# Mutating a minibinder against a Streptomyces DUF2188 protein

The target was a DUF2188 domain-containing protein from Streptomyces.

Target sequence: MYKIQFRNPQGHLVTAQNRDAETIQKLADKARRDMPETHELRVREVVMDQASGDFIWADCTADFTR

Starting binder sequence: SNFDGFVLEKVSEEEFEDIKKNPEKYFRKGTKLVLIRIRSKGIDTYFRIYIKSNDEFVELVMKMAKKLPDAEETITPDPPPQ

Modelled complex:
């Protein structure tokens, strides 16, 4: 499960979730291409924290921002 | 309500949380359930949307990002999986 978050040109924080990494990649590309004033782009993935056994959102933005 | 070809169903916070906890209760065959929370000036508005594909998901998110009026934030609410 991935969560993408970015700020649109009007300053609104847009957040969307999808399990499909390719779909999140398309969103990241389109946000950067079609909204050039888009900023604060972050992508997070759900992972299990081995220390607690809980699921957490881990930052993986670098995997989607080439 | 109609949003550029998508039907957004406004829901209460209670229904929104129930959908998160019991997604199978709200499942529709052949669709993907999308939950959207819009936060503007400290006020949250909650929506439920049924879409058919990941391409529709991309289209919806991009349209909301470009056309959302009046300083609304779109936050897809989720806890991590159980």
């Amino acid at each position: 499960m991935y969560k993408i978050q970015f700020r649109n040109p009007q300053g609104h924080l847009v957040t969307a979730q999808n399990r499909d990494a390719e779909t999140i990649q398309k969103l990241a590309d389109k946000a950067r291409r079609d909204m050039p004033e888009t900023h604060e782009l972050r992508v997070r993935e759900v992972v299990m924290d081995q220390a607690s056994g809980d699921f957490i959102w881990a930052d993986c933005t670098a995997d989607f921002t080439r | 309500s109609n949003f550029d070809g998508f039907v957004l169903e406004k829901v209460s916070e209670e229904e929104f949380e129930d959908i998160k906890k019991n997604p199978e209760k709200y499942f529709r065959k052949g669709t993907k359930l999308v939950l959207i929370r819009i936060r503007s000036k400290g006020i949250d508005t909650y929506f439920r949307i049924y879409i058919k594909s990941n391409d529709e998901f991309v289209e919806l998110v991009m349209k909301m990002a470009k056309k959302l009026p009046d300083a609304e934030e779109t936050i897809t609410p989720d806890p991590p999986p159980q």

Every structure and outcome you will meet here came from computational prediction and assessment of the interface, and none was measured.

## Candidate 1: Ala71 to Asp

Once binder Ala71 was changed to Asp, the predicted interaction stayed about level with the start. The backbone of this loop alanine had hydrogen-bonded to target His12, whereas aspartate made no lasting contact. That bond was apparently dispensable, and the start remained the running best.

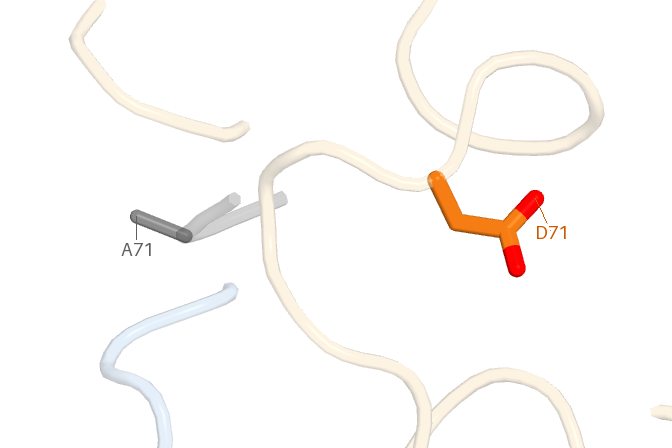
Ala71 to Asp, with the old binder overlaid on the new pose, the old side chain gray, the new one orange, and no target residue near enough to appear in blue. Each close-up shows one of several predicted models, with close polar atoms joined by dashes; the text counts only contacts that most of the models share.

## Candidate 2: Phe57 to Arg

Phe57 to Arg was likely a major setback. From the binder's second helix, the phenylalanine had rested against target Ala16, Gln17, Asn18 and Thr23. With arginine, the binder could not be placed reliably. We might infer that this snug site tolerated a charge poorly.

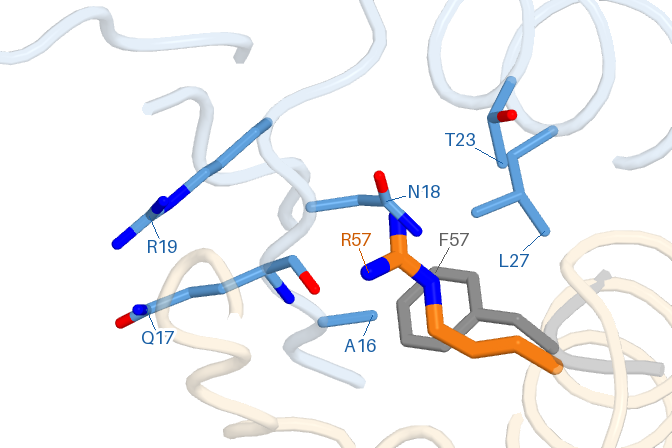
Phe57 to Arg, overlaid on the earlier pose, near target Ala16, Gln17, Asn18 and Thr23.

## Candidate 3: Ile75 to Asn

Under Ile75 to Asn, the modelled interface became neither stronger nor weaker. Neither residue, in the binder's fifth strand, held steadily onto the target. A backbone hydrogen bond appeared between binder Leu35 and target Gln17 without evident benefit, and isoleucine stayed.

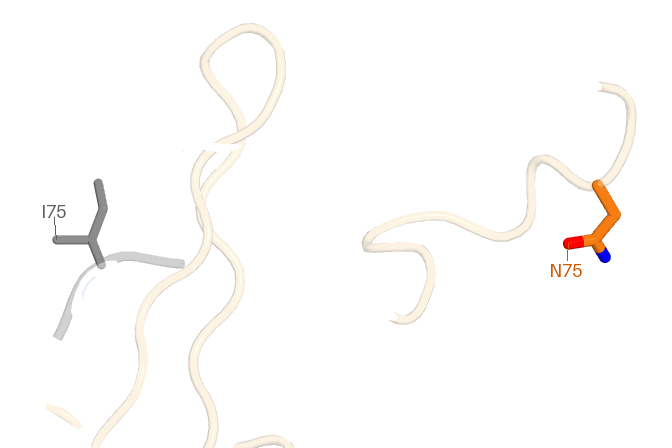
Ile75 to Asn, with the old binder overlaid on the new pose and no target residue nearby.

## Candidate 4: Phe57 to Val

Once Phe57 became Val, the predicted interaction was strengthened, giving us a new running best. Valine gave up the ring's broad packing and only grazed target Asn18 and Thr23. The pose shifted: binder Val58 gained contact with target Thr23 and Lys26, while binder Asn54 lost its hydrogen bond to target Asn18. Perhaps the benefit came from reseating the helix, since valine itself touched so little.

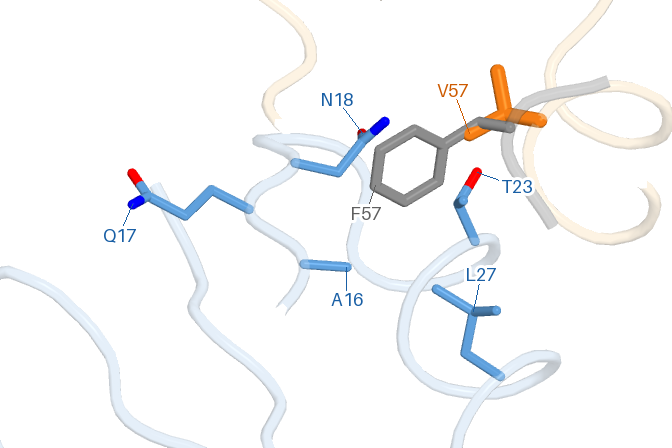
Phe57 to Val among target Ala16, Gln17, Asn18, Thr23 and Leu27.

## Candidate 5: Asp70 to Lys

Asp70 to Lys was likely a severe step backward. This binder loop aspartate had merely brushed target His12, yet lysine left the complex without a dependable pose. Reversing the charge may have disturbed the loop, but so faint a contact did not explain the loss.

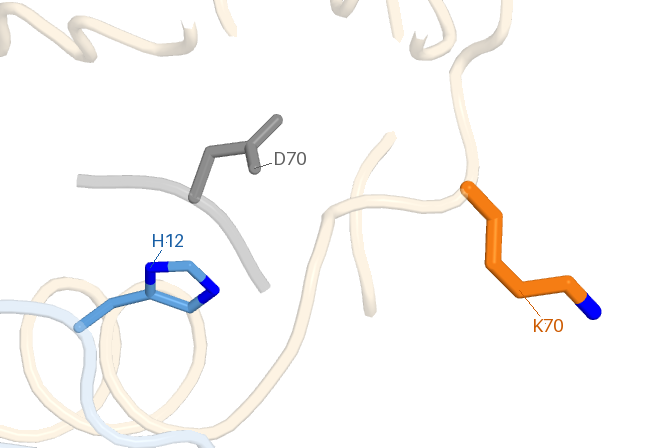
Asp70 to Lys, overlaid on the earlier pose, beside target His12.

## Candidate 6: Val58 to Trp and three strand mutations

Under Val58 to Trp, Glu73 to Ser, Thr74 to Phe and Thr76 to Phe, the computed interface became far weaker, with no trustworthy pose. Binder Val58 had nestled against Thr23, Lys26, Leu27 and Lys30 of the target helix. In the binder's fifth strand, Thr74 had paired its backbone with target Thr15 and Gln17, while Glu73 and Thr76 made glancing contacts. Three new aromatic rings may have crowded the interface, though we cannot blame any one mutation.

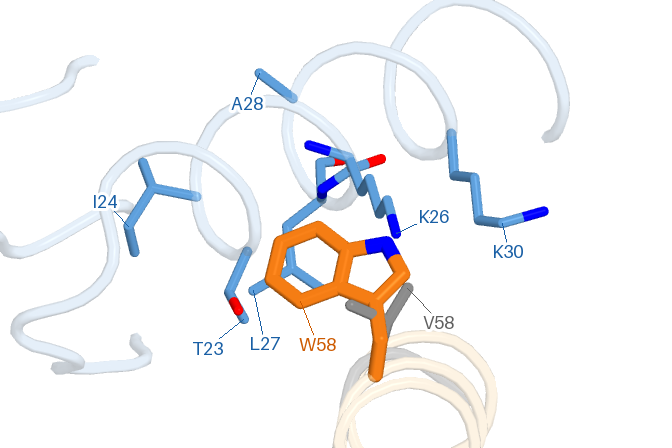
Val58 to Trp, overlaid on the earlier pose, facing target Thr23, Lys26, Leu27 and Lys30.

## Candidate 7: Lys66 to Glu

Once Lys66 became Glu, the predicted interaction was badly undermined. The lysine, on the binder's second helix, had leaned on target Met35, and glutamate kept no stable contact. Notice that the neighbouring target residue was Asp34: repulsion between the two acids could have compounded the lost packing.

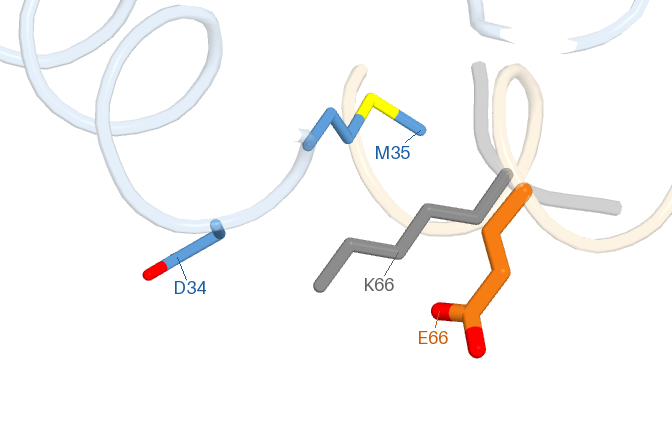
Lys66 to Glu beside target Asp34 and Met35.

## Candidate 8: Pro77 to Met

Pro77 to Met was likely a large improvement, and it joined Val57 in the running best. Neither residue at this fifth-strand position made a persistent target contact, so we have to look elsewhere. Binder Glu73 and Ile75 gained packing against target Thr15 and Gln17 respectively, and binder Asn54 recovered its bond to target Asn18, although some helix contacts went. Proline restricts the backbone and lacks an amide hydrogen, so removing it plausibly let the strand settle against the target.

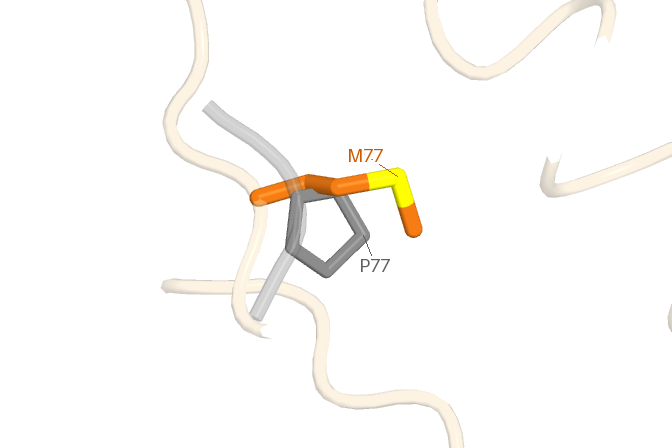
Pro77 to Met, with no target residue close enough to draw.

## Candidate 9: Glu73 to Leu

Under Glu73 to Leu, the modelled interface became weaker. Glutamate had lain against target Thr15, while leucine touched target Val14 and formed backbone hydrogen bonds with Leu13 and Thr15. That sounds attractive, but binder Glu72 lost its backbone pairing with target Leu13, and binder Val61 lost target Ala16. The strand seemed to have traded contacts at a net cost, and the mutation was set aside.

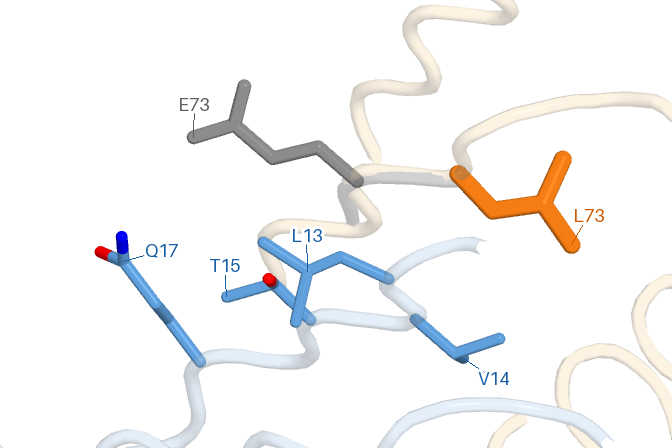
Glu73 to Leu along target Leu13, Val14, Thr15 and Gln17.

## Candidate 10: Glu72 to Met

Once Glu72 became Met, the predicted interaction was preserved as in the running best, which kept its glutamate. Both strand residues bonded to the backbone of target Leu13 and Thr15 and rested on Val14. Backbone pairing can accept many side chains, which probably explained the tolerance.

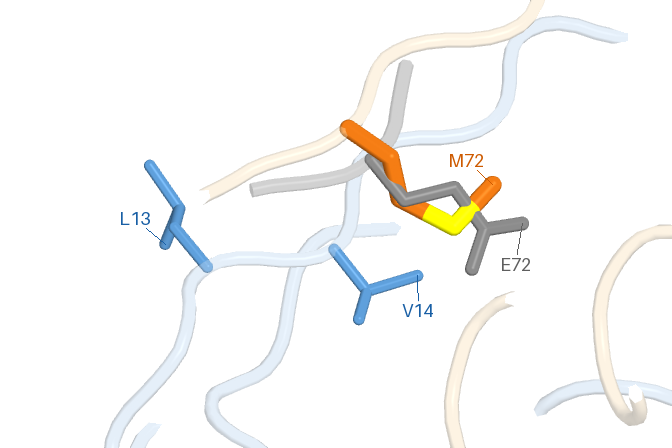
Glu72 to Met beside target Leu13 and Val14.

## Candidate 11: Mutations at positions 40, 57, 70 and 73

Ser40 to Glu, Val57 to Phe, Asp70 to Gly and Glu73 to Leu were together likely an improvement, and all four entered the running best. Position 40, in the binder's third strand, made no steady target contact either way. The restored phenylalanine reached target Ala16, Asn18 and Leu27, where valine had only skimmed Asn18. Glycine, like aspartate before it, touched the target lightly. Leucine again exchanged packing on target Thr15 for Val14 and backbone bonds to Leu13 and Thr15.

Remember that this leucine had hurt on its own. A flexible glycine nearby may have helped accommodate it, but this candidate alone could not divide the credit.

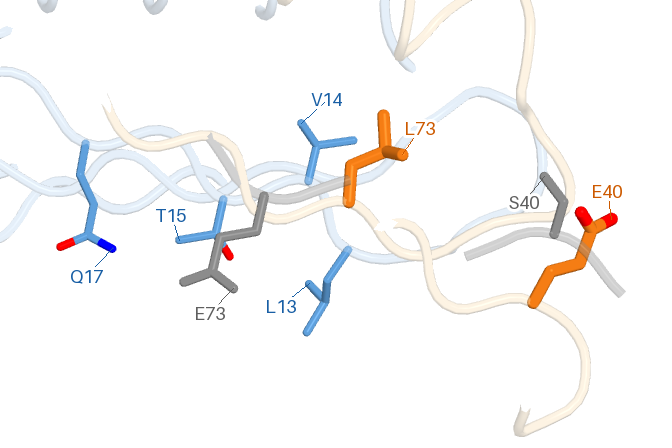
Glu73 to Leu and Ser40 to Glu, with target Leu13, Val14, Thr15 and Gln17.

## Candidate 12: Mutations at positions 61, 72, 76 and 80

Under Val61 to Met, Glu72 to His, Thr76 to Leu and Pro80 to Glu, the computed interface became weaker, and none was kept. On the binder helix, methionine retained valine's contacts with target Phe6, Ala16 and Leu27 and added Val14. Histidine swapped packing on target Leu13 for hydrogen bonds to His12 and Leu13. Leucine lost threonine's hydrogen bond to target Gln17, while the loop glutamate kept target Met1 and added a salt bridge to Arg19. Crowding or the lost bond may have outweighed these gains, but no mutation was isolated.

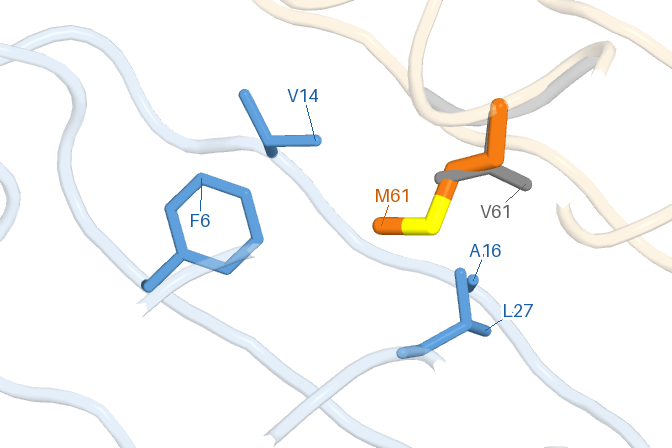
Val61 to Met among target Phe6, Val14, Ala16 and Leu27.

## Candidate 13: Asp55 to Glu

Once Asp55 became Glu, the predicted interaction was essentially unchanged, so aspartate stayed. Either acid formed a salt bridge from the binder's second helix to target Lys26, suggesting that side-chain length mattered little while the charge remained.

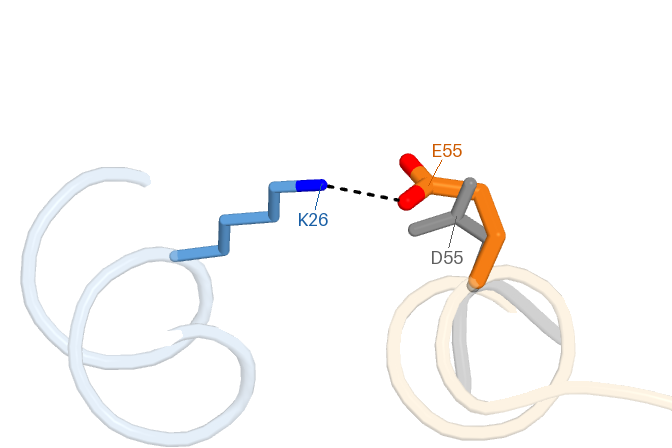
Asp55 to Glu opposite target Lys26.

## Candidate 14: Ser1 to Asp

Ser1 to Asp was likely a setback. Neither residue, at the start of the binder's first strand, engaged the target consistently. Elsewhere, binder Ala65 and Lys66 lost packing against target Phe6 and Asp34 respectively, while contact with target Met35 grew. The contacts did not reveal how this mutation produced those changes.

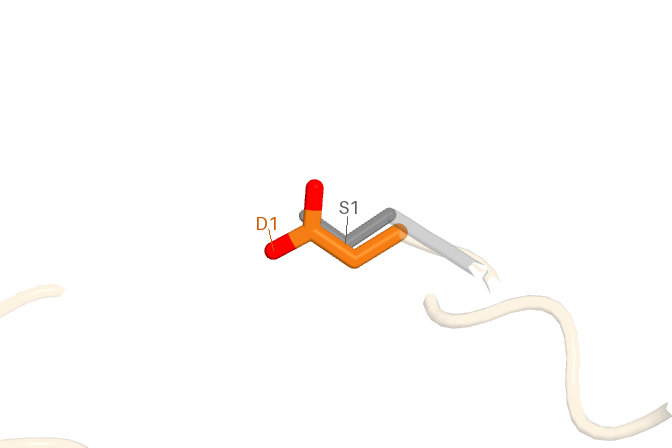
Ser1 to Asp, with no target residue within drawing range.

## Candidate 15: Asp78 to Glu

Under Asp78 to Glu, the modelled interface became neither stronger nor weaker, and the running best stood. This binder loop position lost its backbone hydrogen bond to target Arg19. Its neighbours may have compensated, as binder Met77 met target Asn18 and binder Pro79 met target Met1 and Arg19.

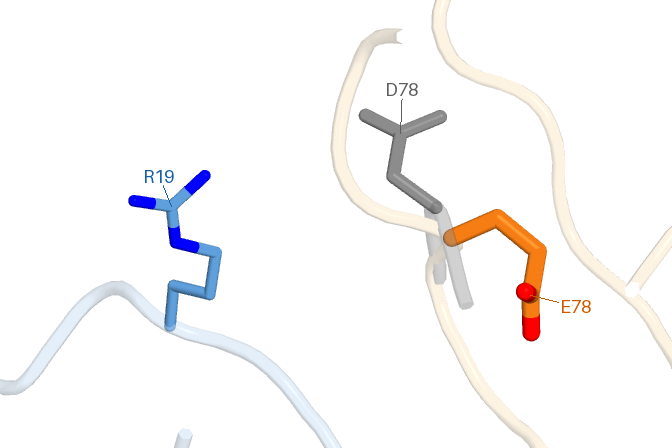
Asp78 to Glu near target Arg19.

## Candidate 16: Phe57 to Val

Once Phe57 became Val in this background, the predicted interaction was undermined, and phenylalanine stayed. Packing against target Ala16, Asn18 and Leu27 shrank to a faint touch on Asn18, and binder Thr76 and Asp78 lost their hydrogen bonds to target Gln17 and Arg19. You saw the same mutation help in candidate 4, so the preferred size evidently depended on the rest of the binder.

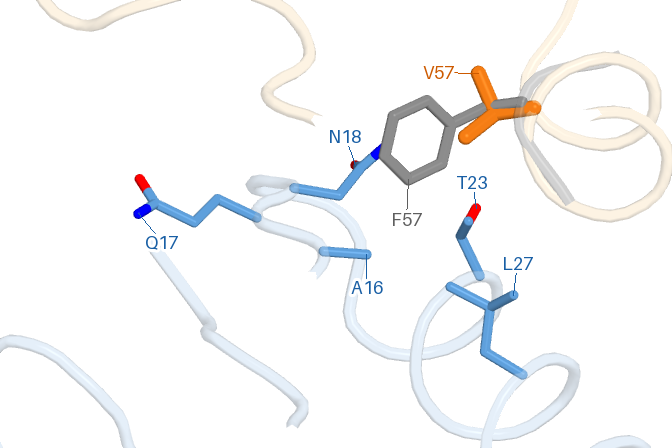
Phe57 to Val, surrounded by target Ala16, Gln17, Asn18, Thr23 and Leu27.

## Candidate 17: Mutations at positions 11, 72, 76 and 78

Val11 to Ile, Glu72 to Lys, Thr76 to Glu and Asp78 to Thr were together likely a wash, and none was carried forward. Binder loop position 11 stayed out of the interface, and lysine lay against target Leu13 just as glutamate had. Binder positions 76 and 78 gave up hydrogen bonds to target Gln17 and Arg19, possibly offset by binder Met77 settling on target Asn18.

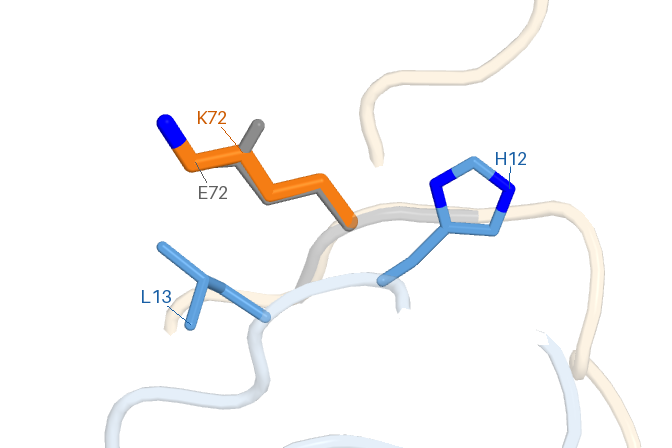
Glu72 to Lys beside target His12 and Leu13.

## Candidate 18: Ala71 to Gln

Under Ala71 to Gln, the computed interface was about as strong as before, and alanine stayed. This binder loop position exchanged a backbone hydrogen bond to target Asn8 for one with Leu13. The binder helix gained packing on target Met35 but lost some on Asp20, Lys26 and Asp34, in what looked like an even trade.

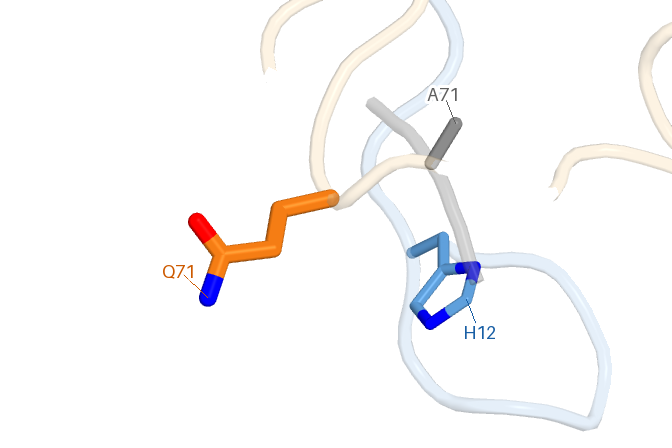
Ala71 to Gln near target His12.

## The overall best

Candidate 11 ranked highest, with a confidently modelled interface and predicted binding far better than the start's. It differed from the start by Ser40 to Glu, Asp70 to Gly, Glu73 to Leu and Pro77 to Met.

Final binder sequence: SNFDGFVLEKVSEEEFEDIKKNPEKYFRKGTKLVLIRIREKGIDTYFRIYIKSNDEFVELVMKMAKKLPGAELTITMDPPPQ

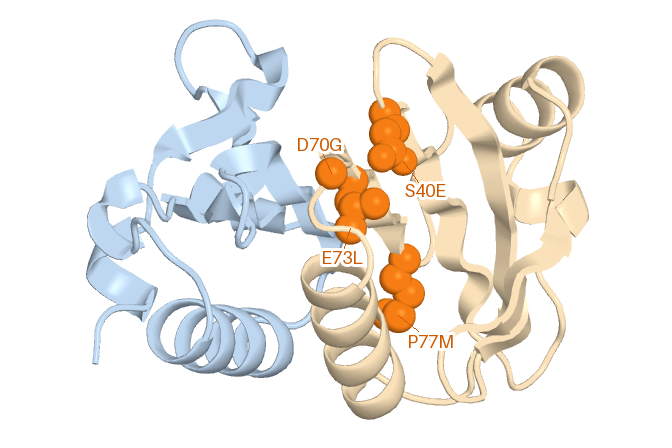
The whole final complex, with the target pale blue, the binder pale orange and side chains that differ from the start as orange spheres.

## What this target wanted from a binder

So what should you take away? The predictions favored a helix and a strand working together. On the binder helix, hydrophobic Phe57, Val58, Val61, Met62 and Ala65 covered the target patch around Phe6, Val14, Ala16 and Leu27, with phenylalanine preferred over valine at 57 in the final setting. Polar partners flanked them: binder Asn54 for target Asn18, either acid at 55 for target Lys26, and binder Lys66 for target Asp34 and Met35.

On the binder strand, the predictions favored backbone pairing of Leu73, Ile75 and Met77 with target Leu13, Thr15 and Gln17, though Leu73 succeeded only in a combination that included Gly70 and Phe57. Binder positions 71, 72 and 78 accepted varied side chains.

Within the binder, the predictions argued against proline at 77, arginine at 57, glutamate at 66, lysine at 70, aspartate at 1, and the combination that put aromatics at 58, 74 and 76. Above all, they favored side chains that suited the whole pose, since new contacts at one position often came with losses at another.